The target was thioredoxin 1 from Pirellulaceae, a member of a family of small redox proteins. The binding site centred on a helix near its N terminus and took in the flanking loops, part of a second helix, and a nearby strand and turn.

The target sequence was: MSSPQLTHETYADFVASNPFAVVHCWAVWNGYDHQMRSALADQMPHFPQIAFAEFDVDPPDHHDICRELNVHGPPFLALYRDGVLVTSRVGLMDRADLRAFLDGLLNPAA

The binder was an antibody Fv with the starting sequences: VH: EVQLVQSGAEVKKPGASVKVSCKASGYTFTNSSIHWVRQAPGQGLEWIGGIFLLFSNTVYRRKFQGRVTMTADTSTSTVYMELSSLRSEDTAVYYCARYVGLSGFDVWGQGTLVTVSS VL: DVQVTQSPSSLSASVGDRVTITCRSSQSAYVVLRRNSLSWYLHKPGKAPQLLIYEVSKRASGVPDRFSGSGSGTDFTLTISSLQPEDFATYYCMQRHRRSWTFGQGTKVEIK

Predicted structure:
Amino acid sequence: MSSPQLTHETYADFVASNPFAVVHCWAVWNGYDHQMRSALADQMPHFPQIAFAEFDVDPPDHHDICRELNVHGPPFLALYRDGVLVTSRVGLMDRADLRAFLDGLLNPAA
Amino acid sequence: EVQLVQSGAEVKKPGASVKVSCKASGYTFTNSSIHWVRQAPGQGLEWIGGIFLLFSNTVYRRKFQGRVTMTADTSTSTVYMELSSLRSEDTAVYYCARYVGLSGFDVWGQGTLVTVSS
Amino acid sequence: DVQVTQSPSSLSASVGDRVTITCRSSQSAYVVLRRNSLSWYLHKPGKAPQLLIYEVSKRASGVPDRFSGSGSGTDFTLTISSLQPEDFATYYCMQRHRRSWTFGQGTKVEIK
């Protein structure tokens, strides 16, 4: 039911194996991540084609991936199509902005 | 340490099915995928498919789509591959192998000989 | 749809020789997180395959320094700098493209 927690060992498999993937990069010390998690959970039923996962930014062995993504801080979303990062965003989004952001993953021309 | 141990050799008739098991130990089972690779006599290595244990997803080579099913039992850390509608050309040694990220197949089972003969 | 071709299909060599095996694919190697998935394996009859090289050039744990990998795009090379008696085997490259894993046809290295 809850989104899987990725590690440095499972990240590549997740994004490569799912046609549409969204990764929420989070930290325990960031209160806004609870709000982002809740917002994503609200949207998940509307996007059955998208695989969602979480990635903790704090573990030292996760820092290479965070550096590659240019994660400036949580909450951070990375959107993948066929294993290719297509867009990302730092910070909270309101409900309409989040839905449009996720819809853009499925409908790039729109 | 990290081990994959497979079930024993099987002899089957054409049209039957075979189910091969692969028991993992020595690591966190859900942090990887398990793939099946075979080698028929005189042939090279051939990838069949894989199962991703963290997010319960399967991928199959198109050639085997519709004939192969891969499942897992997390309580026993065991993966199964079932191949149906067997033909003589399915005679091969079947290996399970662990794949993590982009690391390649770093740990292999000992192999299971499946013989399909009339 | 990806085809992976190794060259040569077989070769004969003596202990101490430098051996080079190439791997060519019909498509550019898939790069997840800007990393290439190309790997090399050693396989002897009656034994499971053994990983030698992953991500083009990284040696797997316990693999001797005489094994090295290089390449980019569609062309990759495994080099054995000084062939040892235990190196006579069949070698395979393998590429992952998203949800597809493809082995080359193999290169048999035989004693001269």

All structures and binding effects described here were predicted by computation, and none was measured in the laboratory. Binder residues carry the prefix H: or L: for the heavy or light chain, target residues carry no prefix, and numbering is sequential along each chain. Each candidate was made from, and compared with, the working design, meaning the best design up to that point.

The first candidate changed H:Gly101 to Asn in CDR-H3 and was predicted to be neutral. The glycine backbone formed hydrogen bonds with Asp13 and the backbone of Glu9. Asparagine kept both, packed against Glu9 and added a hydrogen bond to the backbone of His8. The extra contacts brought no net benefit, perhaps because desolvating the amide offset them, and glycine was retained.

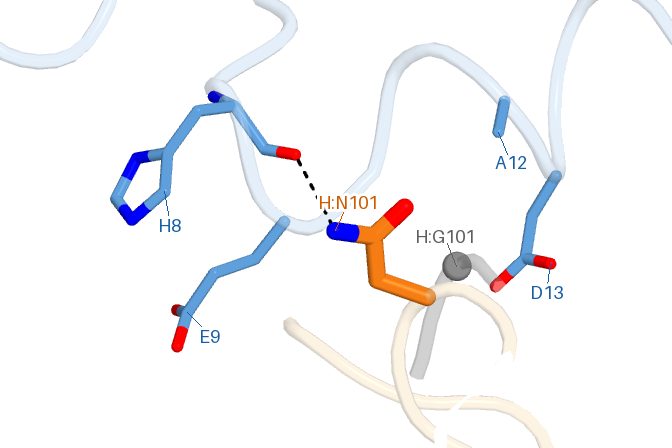
H:Gly101 to Asn is shown with the old residue in gray, the new side chain in orange, and target His8, Glu9, Ala12 and Asp13 in blue. In every panel, a dashed line is a polar contact in that particular model; a bond that most other predictions lack is treated as absent in the text.

Predicted affinity decreased on changing L:Arg96 to Tyr in CDR-L3. The arginine formed a salt bridge with Asp13 and a hydrogen bond with Ser17, one turn apart on the central helix. The tyrosine variant could not be placed reliably, so its contacts were unknown, but losing the positive charge opposite Asp13 was a plausible cause.

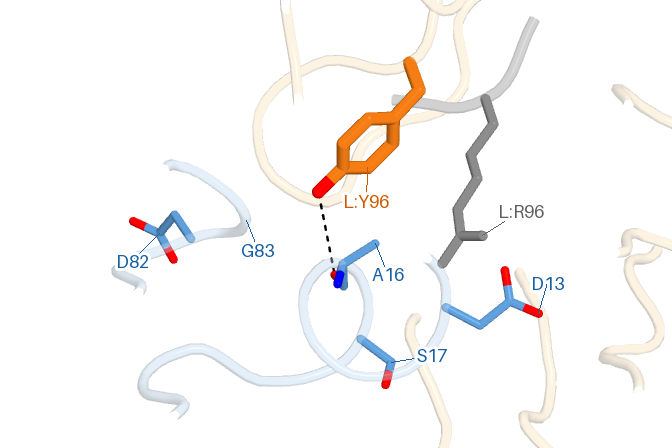
L:Arg96 to Tyr is shown with target Asp13, Ala16, Ser17 and Asp82.

A candidate combining H:Thr58 to Ile in CDR-H2 with L:Asn36 to Arg in CDR-L1 outperformed the starting design in silico. Neither position touched the target consistently, before or after, although L:Leu33 gained packing against Glu68. An indirect effect on loop conformation was possible, but the contributions of the two substitutions could not be separated. Both entered the working design.

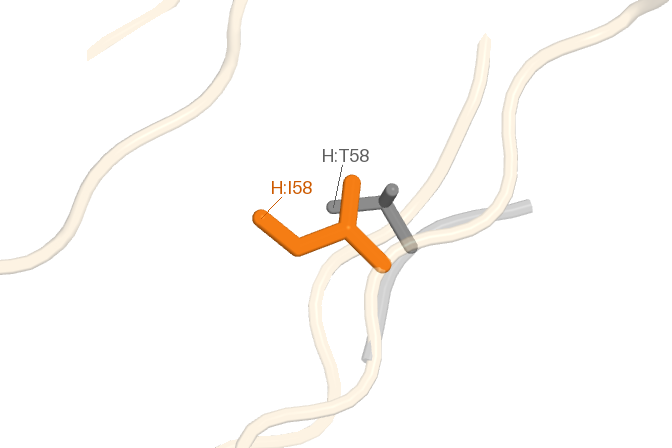
H:Thr58 to Ile is shown, with no target residue near enough to be drawn.

Changing H:Phe55 to Gly in CDR-H2 was predicted to be harmful. The phenyl ring lay against Asp13, Phe14 and Ser17, whereas glycine made no lasting contact. L:Arg96 also lost its hydrogen bond to Ser17. New packing between H:Asn31 and Thr10 apparently did not compensate for uncovering this face of the helix.

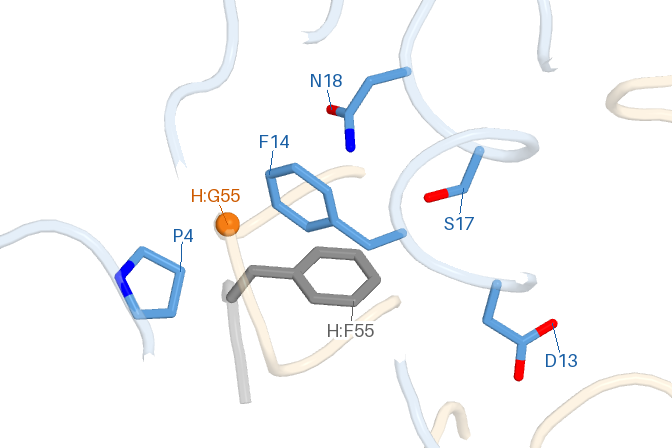
H:Phe55 to Gly is shown beside target Asp13, Phe14 and Ser17.

The pairing of L:Val32 to Tyr in CDR-L1 with L:Arg99 to Leu in CDR-L3 produced a large decrease in predicted affinity. The valine had rested on Ala12, while the arginine had packed against Ser17 and Pro19 and formed a salt bridge with Asp82. No dependable binding geometry emerged for the variant. Crowding near Ala12 and loss of the charge pair were both reasonable explanations, and this candidate did not distinguish them.

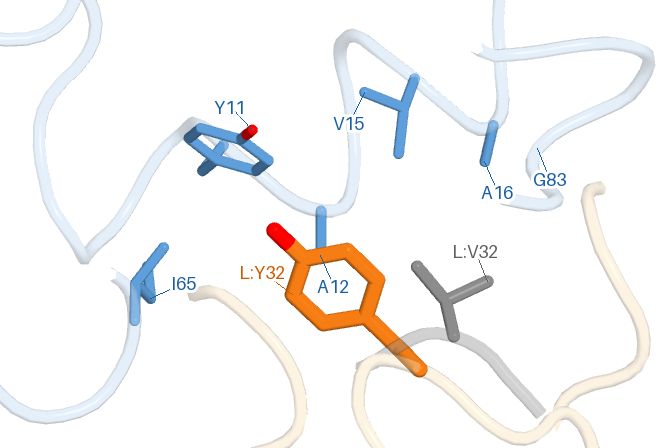
L:Val32 to Tyr is shown among target Tyr11, Ala12, Val15 and Ala16.

Changing H:Phe52 to Asn in CDR-H2 was predicted to be beneficial. Phenylalanine had packed against Asp13 and Ser17, and asparagine replaced that packing with a hydrogen bond to Asp13. A small amide probably suited the carboxylate better than a nonpolar ring, which could cover the charge but offer it no hydrogen bond. The gain came despite loss of the bond between the H:Gly101 backbone and Asp13, and H:Asn52 was carried forward.

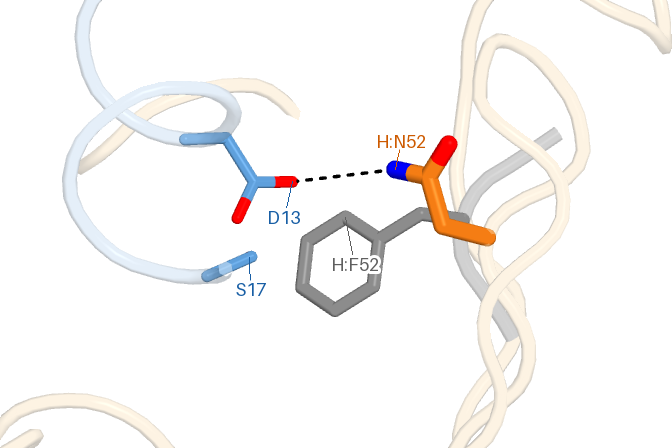
H:Phe52 to Asn is shown with target Asp13 and Ser17.

A candidate carrying both L:Arg96 to Ile and L:Arg99 to Leu underperformed the working design in silico by a wide margin. These arginines had formed salt bridges with Asp13 and Asp82, respectively, and both had contacted Ser17. The modelled complex was too uncertain to assign new contacts. Aliphatic side chains supply neither charge nor hydrogen bonds, which probably mattered at this acidic surface, although the share of each substitution was unresolved.

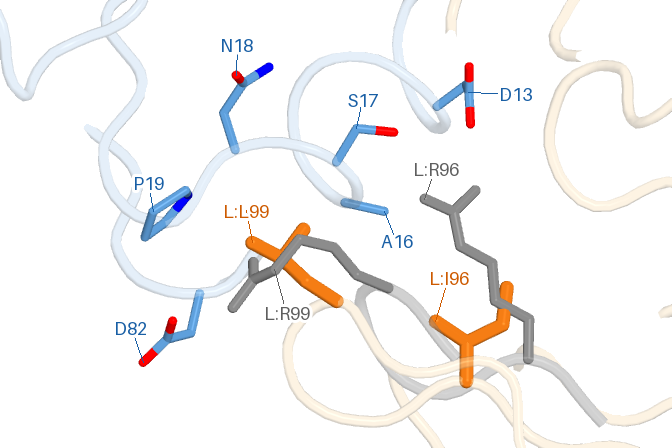
L:Arg96 to Ile and L:Arg99 to Leu are shown with target Asp13, Ser17, Pro19 and Asp82.

In CDR-L1, L:Tyr30 to Leu together with L:Arg34 to Gly was predicted to be deleterious. Leucine preserved the packing against Ala16 but lacked the hydroxyl needed to reproduce the tyrosine's hydrogen bond to the Asp82 backbone. Glycine only grazed Glu68, where arginine had packed and formed a salt bridge. Elsewhere, L:Leu33 lost contact with Ala12 and H:Ser33 gained a hydrogen bond to Asp13. Each substitution removed a polar interaction, so this comparison alone could implicate either.

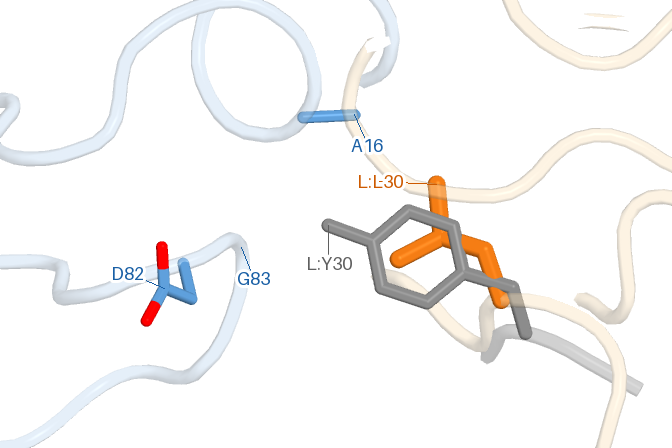
L:Tyr30 to Leu is shown near target Ala16, Asp82 and Gly83.

The substitution of L:Arg98 to Phe in CDR-L3 sharply decreased predicted affinity. Arginine had both packed against Asp82 and formed a salt bridge with it. Phenylalanine still touched Asp82 and also reached Ala16, and the hydrogen bond from H:Ser33 to Asp13 appeared again. Because packing survived, the result suggested that the charge was the valuable feature at this position.

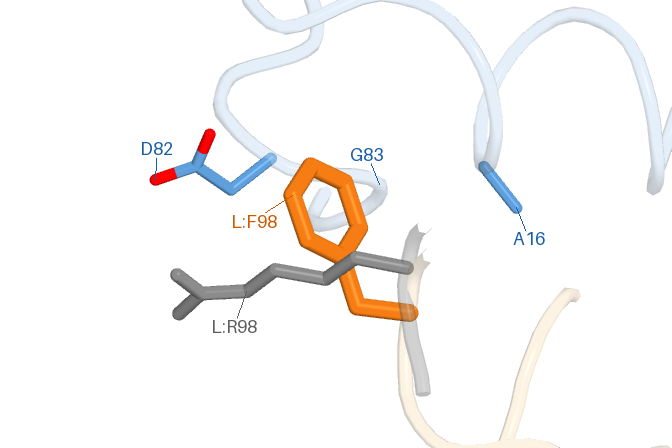
L:Arg98 to Phe is shown with target Ala16, Asp82 and Gly83.

With H:Gly101 changed to Ser, the next candidate underperformed in silico. Serine kept the backbone hydrogen bond with Glu9 and added packing on that residue. Contacts also appeared between H:Ser33 and Asp13, H:Leu54 and Leu6, and L:Arg35 and Glu68. These gains did not explain the decline, and a simple lack of room seemed unlikely, since the larger asparagine had been tolerated in the starting design.

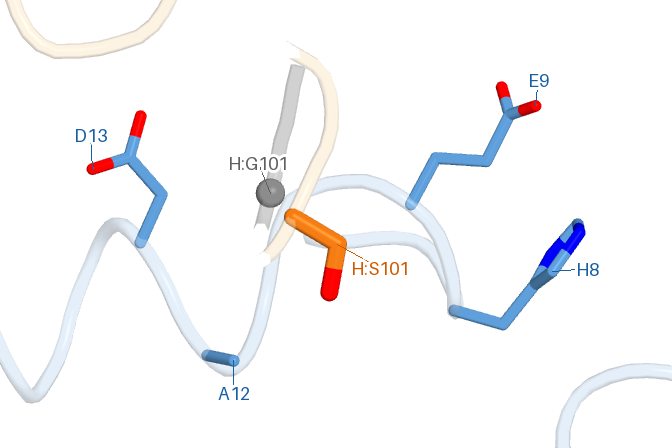
H:Gly101 to Ser is shown beside target His8, Glu9, Ala12 and Asp13.

Changing H:Leu54 to Asn in CDR-H2 was predicted to be harmful. Leucine packed against Pro4 and Thr10. Asparagine stayed in contact with Thr10 and formed hydrogen bonds to it and to the Gln5 backbone, but no longer reached Pro4. H:Phe55 picked up contact with that proline, and H:Ser33 bonded to Asp13. Nonpolar packing by leucine seemed to be worth more here than hydrogen bonds for which water could compete.

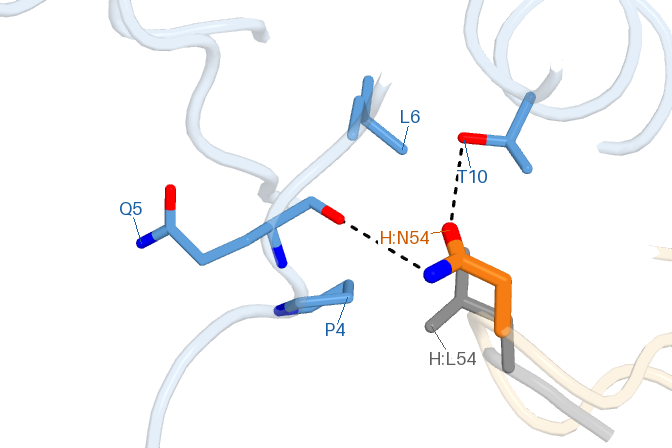
H:Leu54 to Asn is shown with target Pro4, Gln5, Leu6 and Thr10.

Predicted affinity increased on changing L:Ala29 to Ile in CDR-L1. Neither residue made a persistent contact with the target, so the interface offered no direct explanation. The larger, branched side chain may have steadied the loop that presented L:Tyr30, L:Val32 and L:Leu33. L:Ile29 became part of the working design.

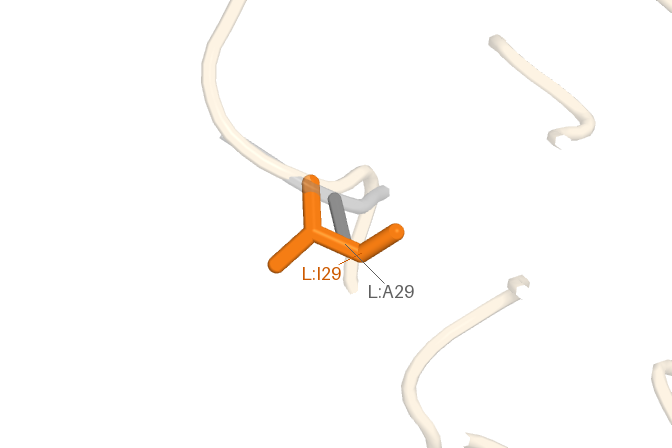
L:Ala29 to Ile is shown, with no target residue within drawing range.

The substitution of H:Phe55 to Leu was predicted to be deleterious. Leucine retained contact with Phe14 but lost the ring's contacts with Asp13 and Ser17, and the salt bridge between L:Arg34 and Glu68 also disappeared. Taken with the glycine variant, this suggested that hydrophobicity alone was insufficient and that the broad aromatic ring was useful for spanning the helix surface.

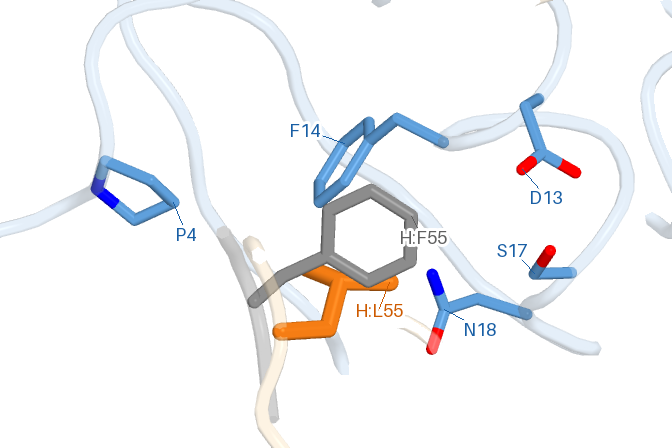
H:Phe55 to Leu is shown against target Asp13, Phe14 and Ser17.

Changing L:Leu33 to Phe in CDR-L1 caused a large decrease in predicted affinity. Leucine sat between the two helices, against Tyr11, Ala12 and Glu68. Phenylalanine kept those contacts and extended to Leu69 and Tyr80, while H:Tyr99 lost its packing against Asp13. The bulkier ring may have shifted the binder on the target, enlarging the local contact at the expense of the fit elsewhere.

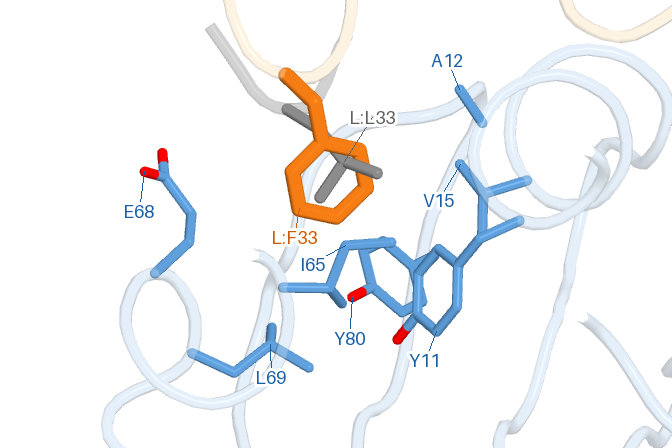
L:Leu33 to Phe is shown among target Tyr11, Ala12, Glu68, Leu69 and Tyr80.

In CDR-H3, H:Tyr99 to Ala was predicted to be strongly deleterious. Tyrosine packed against Asp13, and alanine had no stable contact with the target. The losses spread across both chains: H:Gly101 gave up its backbone hydrogen bond with Glu9, and L:Arg99 lost both its Pro19 contact and its salt bridge with Asp82. The tyrosine therefore appeared to support the arrangement of the surrounding loops as well as touching the target.

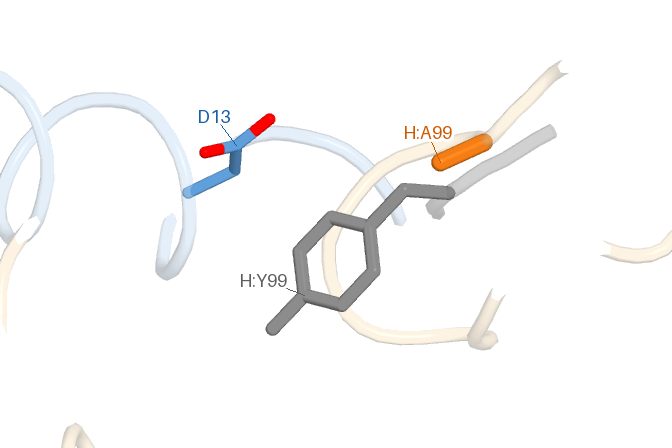
H:Tyr99 to Ala is shown with target Asp13.

On its own, L:Arg34 to Gly was predicted to be harmless. The packing and salt bridge with Glu68 gave way to a marginal contact, while L:Val32 gained packing against Ala16. This charge pair thus seemed dispensable, although its removal brought no advantage and arginine was retained. The result pointed to L:Tyr30 to Leu as the likelier cause of the earlier paired loss, with the caveat that the working design had since acquired L:Ile29.

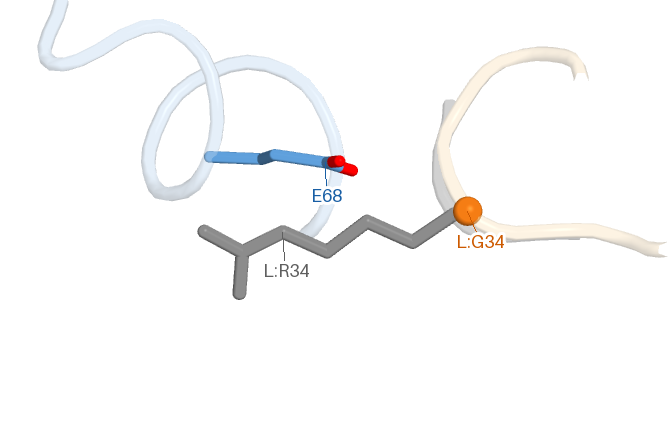
L:Arg34 to Gly is shown beside target Glu68.

The single substitution of L:Arg99 to Leu decreased predicted affinity. Leucine still packed against Ser17 but lost the Pro19 contact and the salt bridge with Asp82, consistent with a need for arginine's reach and charge. Both paired candidates containing this substitution had fallen further, suggesting that L:Val32 to Tyr and L:Arg96 to Ile carried costs of their own, although the backgrounds differed.

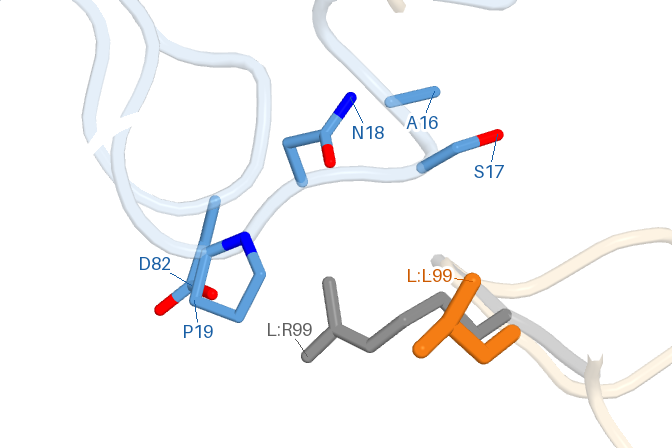
L:Arg99 to Leu is shown with target Ser17, Pro19 and Asp82.

A candidate changing L:Arg99 to Tyr underperformed the working design in silico. Tyrosine preserved packing against both Ser17 and Pro19 and replaced the Asp82 salt bridge with a hydrogen bond. In CDR-L1, L:Val32 gained contact with Ala16 and L:Leu33 lost contact with Glu68. Since neither leucine nor tyrosine matched arginine, positive charge was the most likely missing property.

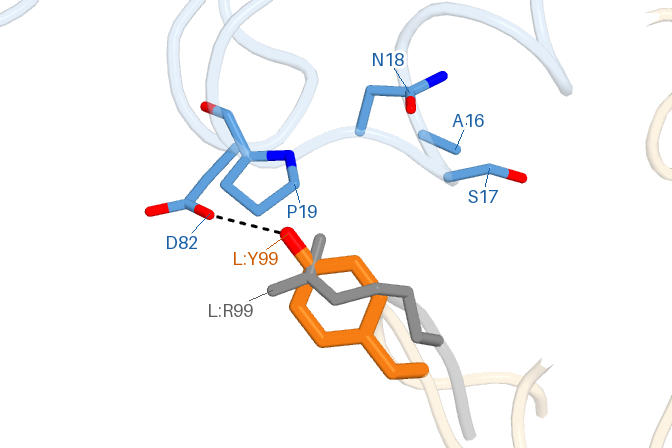
L:Arg99 to Tyr is shown near target Ser17, Pro19 and Asp82.

The best design overall carried H:Phe52 to Asn, H:Thr58 to Ile, L:Ala29 to Ile and L:Asn36 to Arg. It far outperformed the starting design in silico, and its interface was modelled with moderate confidence.

Its sequences were: VH: EVQLVQSGAEVKKPGASVKVSCKASGYTFTNSSIHWVRQAPGQGLEWIGGINLLFSNIVYRRKFQGRVTMTADTSTSTVYMELSSLRSEDTAVYYCARYVGLSGFDVWGQGTLVTVSS VL: DVQVTQSPSSLSASVGDRVTITCRSSQSIYVVLRRRSLSWYLHKPGKAPQLLIYEVSKRASGVPDRFSGSGSGTDFTLTISSLQPEDFATYYCMQRHRRSWTFGQGTKVEIK

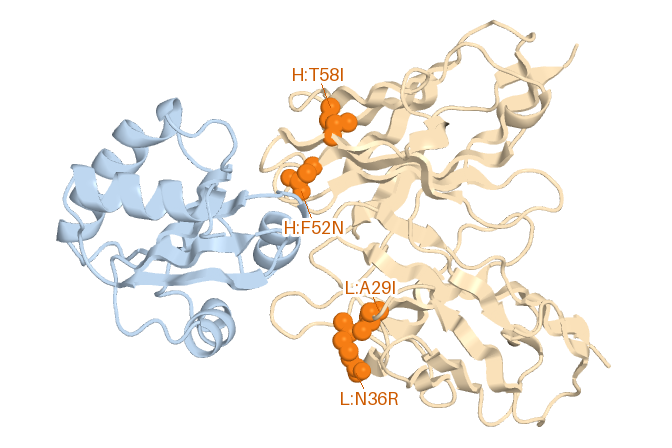
The whole final complex is shown with the target in pale blue, the binder in pale orange, and the side chains that differ from the start as orange spheres.

Taken together, the predictions favored a binder that met Asp13 and Asp82 with positive charge and hydrogen-bond donors. L:Arg96 paired with Asp13, L:Arg98 and L:Arg99 paired with Asp82, and every candidate that replaced one of these arginines lost predicted affinity. Beside Asp13, the small polar H:Asn52 was preferred to phenylalanine, and H:Ser33 supplied a further hydrogen bond in the final model. The salt bridge from L:Arg34 to Glu68, by contrast, appeared optional.

Around these polar contacts, the predictions favored well-fitted packing: aromatic rings at H:Phe55 and H:Tyr99 on the central helix, H:Leu54 against Pro4 and Thr10, and L:Leu33 between the helices. Less direct evidence supported keeping the compact L:Val32 and the hydrogen-bonding L:Tyr30, and neither replacement improved on H:Gly101. Away from the contact surface, L:Ile29 and the combination of H:Ile58 with L:Arg36 were predicted to be helpful. The changes to avoid, on these predictions, were removing charge from the CDR-L3 arginines, shrinking H:Phe55 or H:Tyr99, making H:Leu54 polar and enlarging L:Leu33 to a ring, even where the replacement made additional contacts.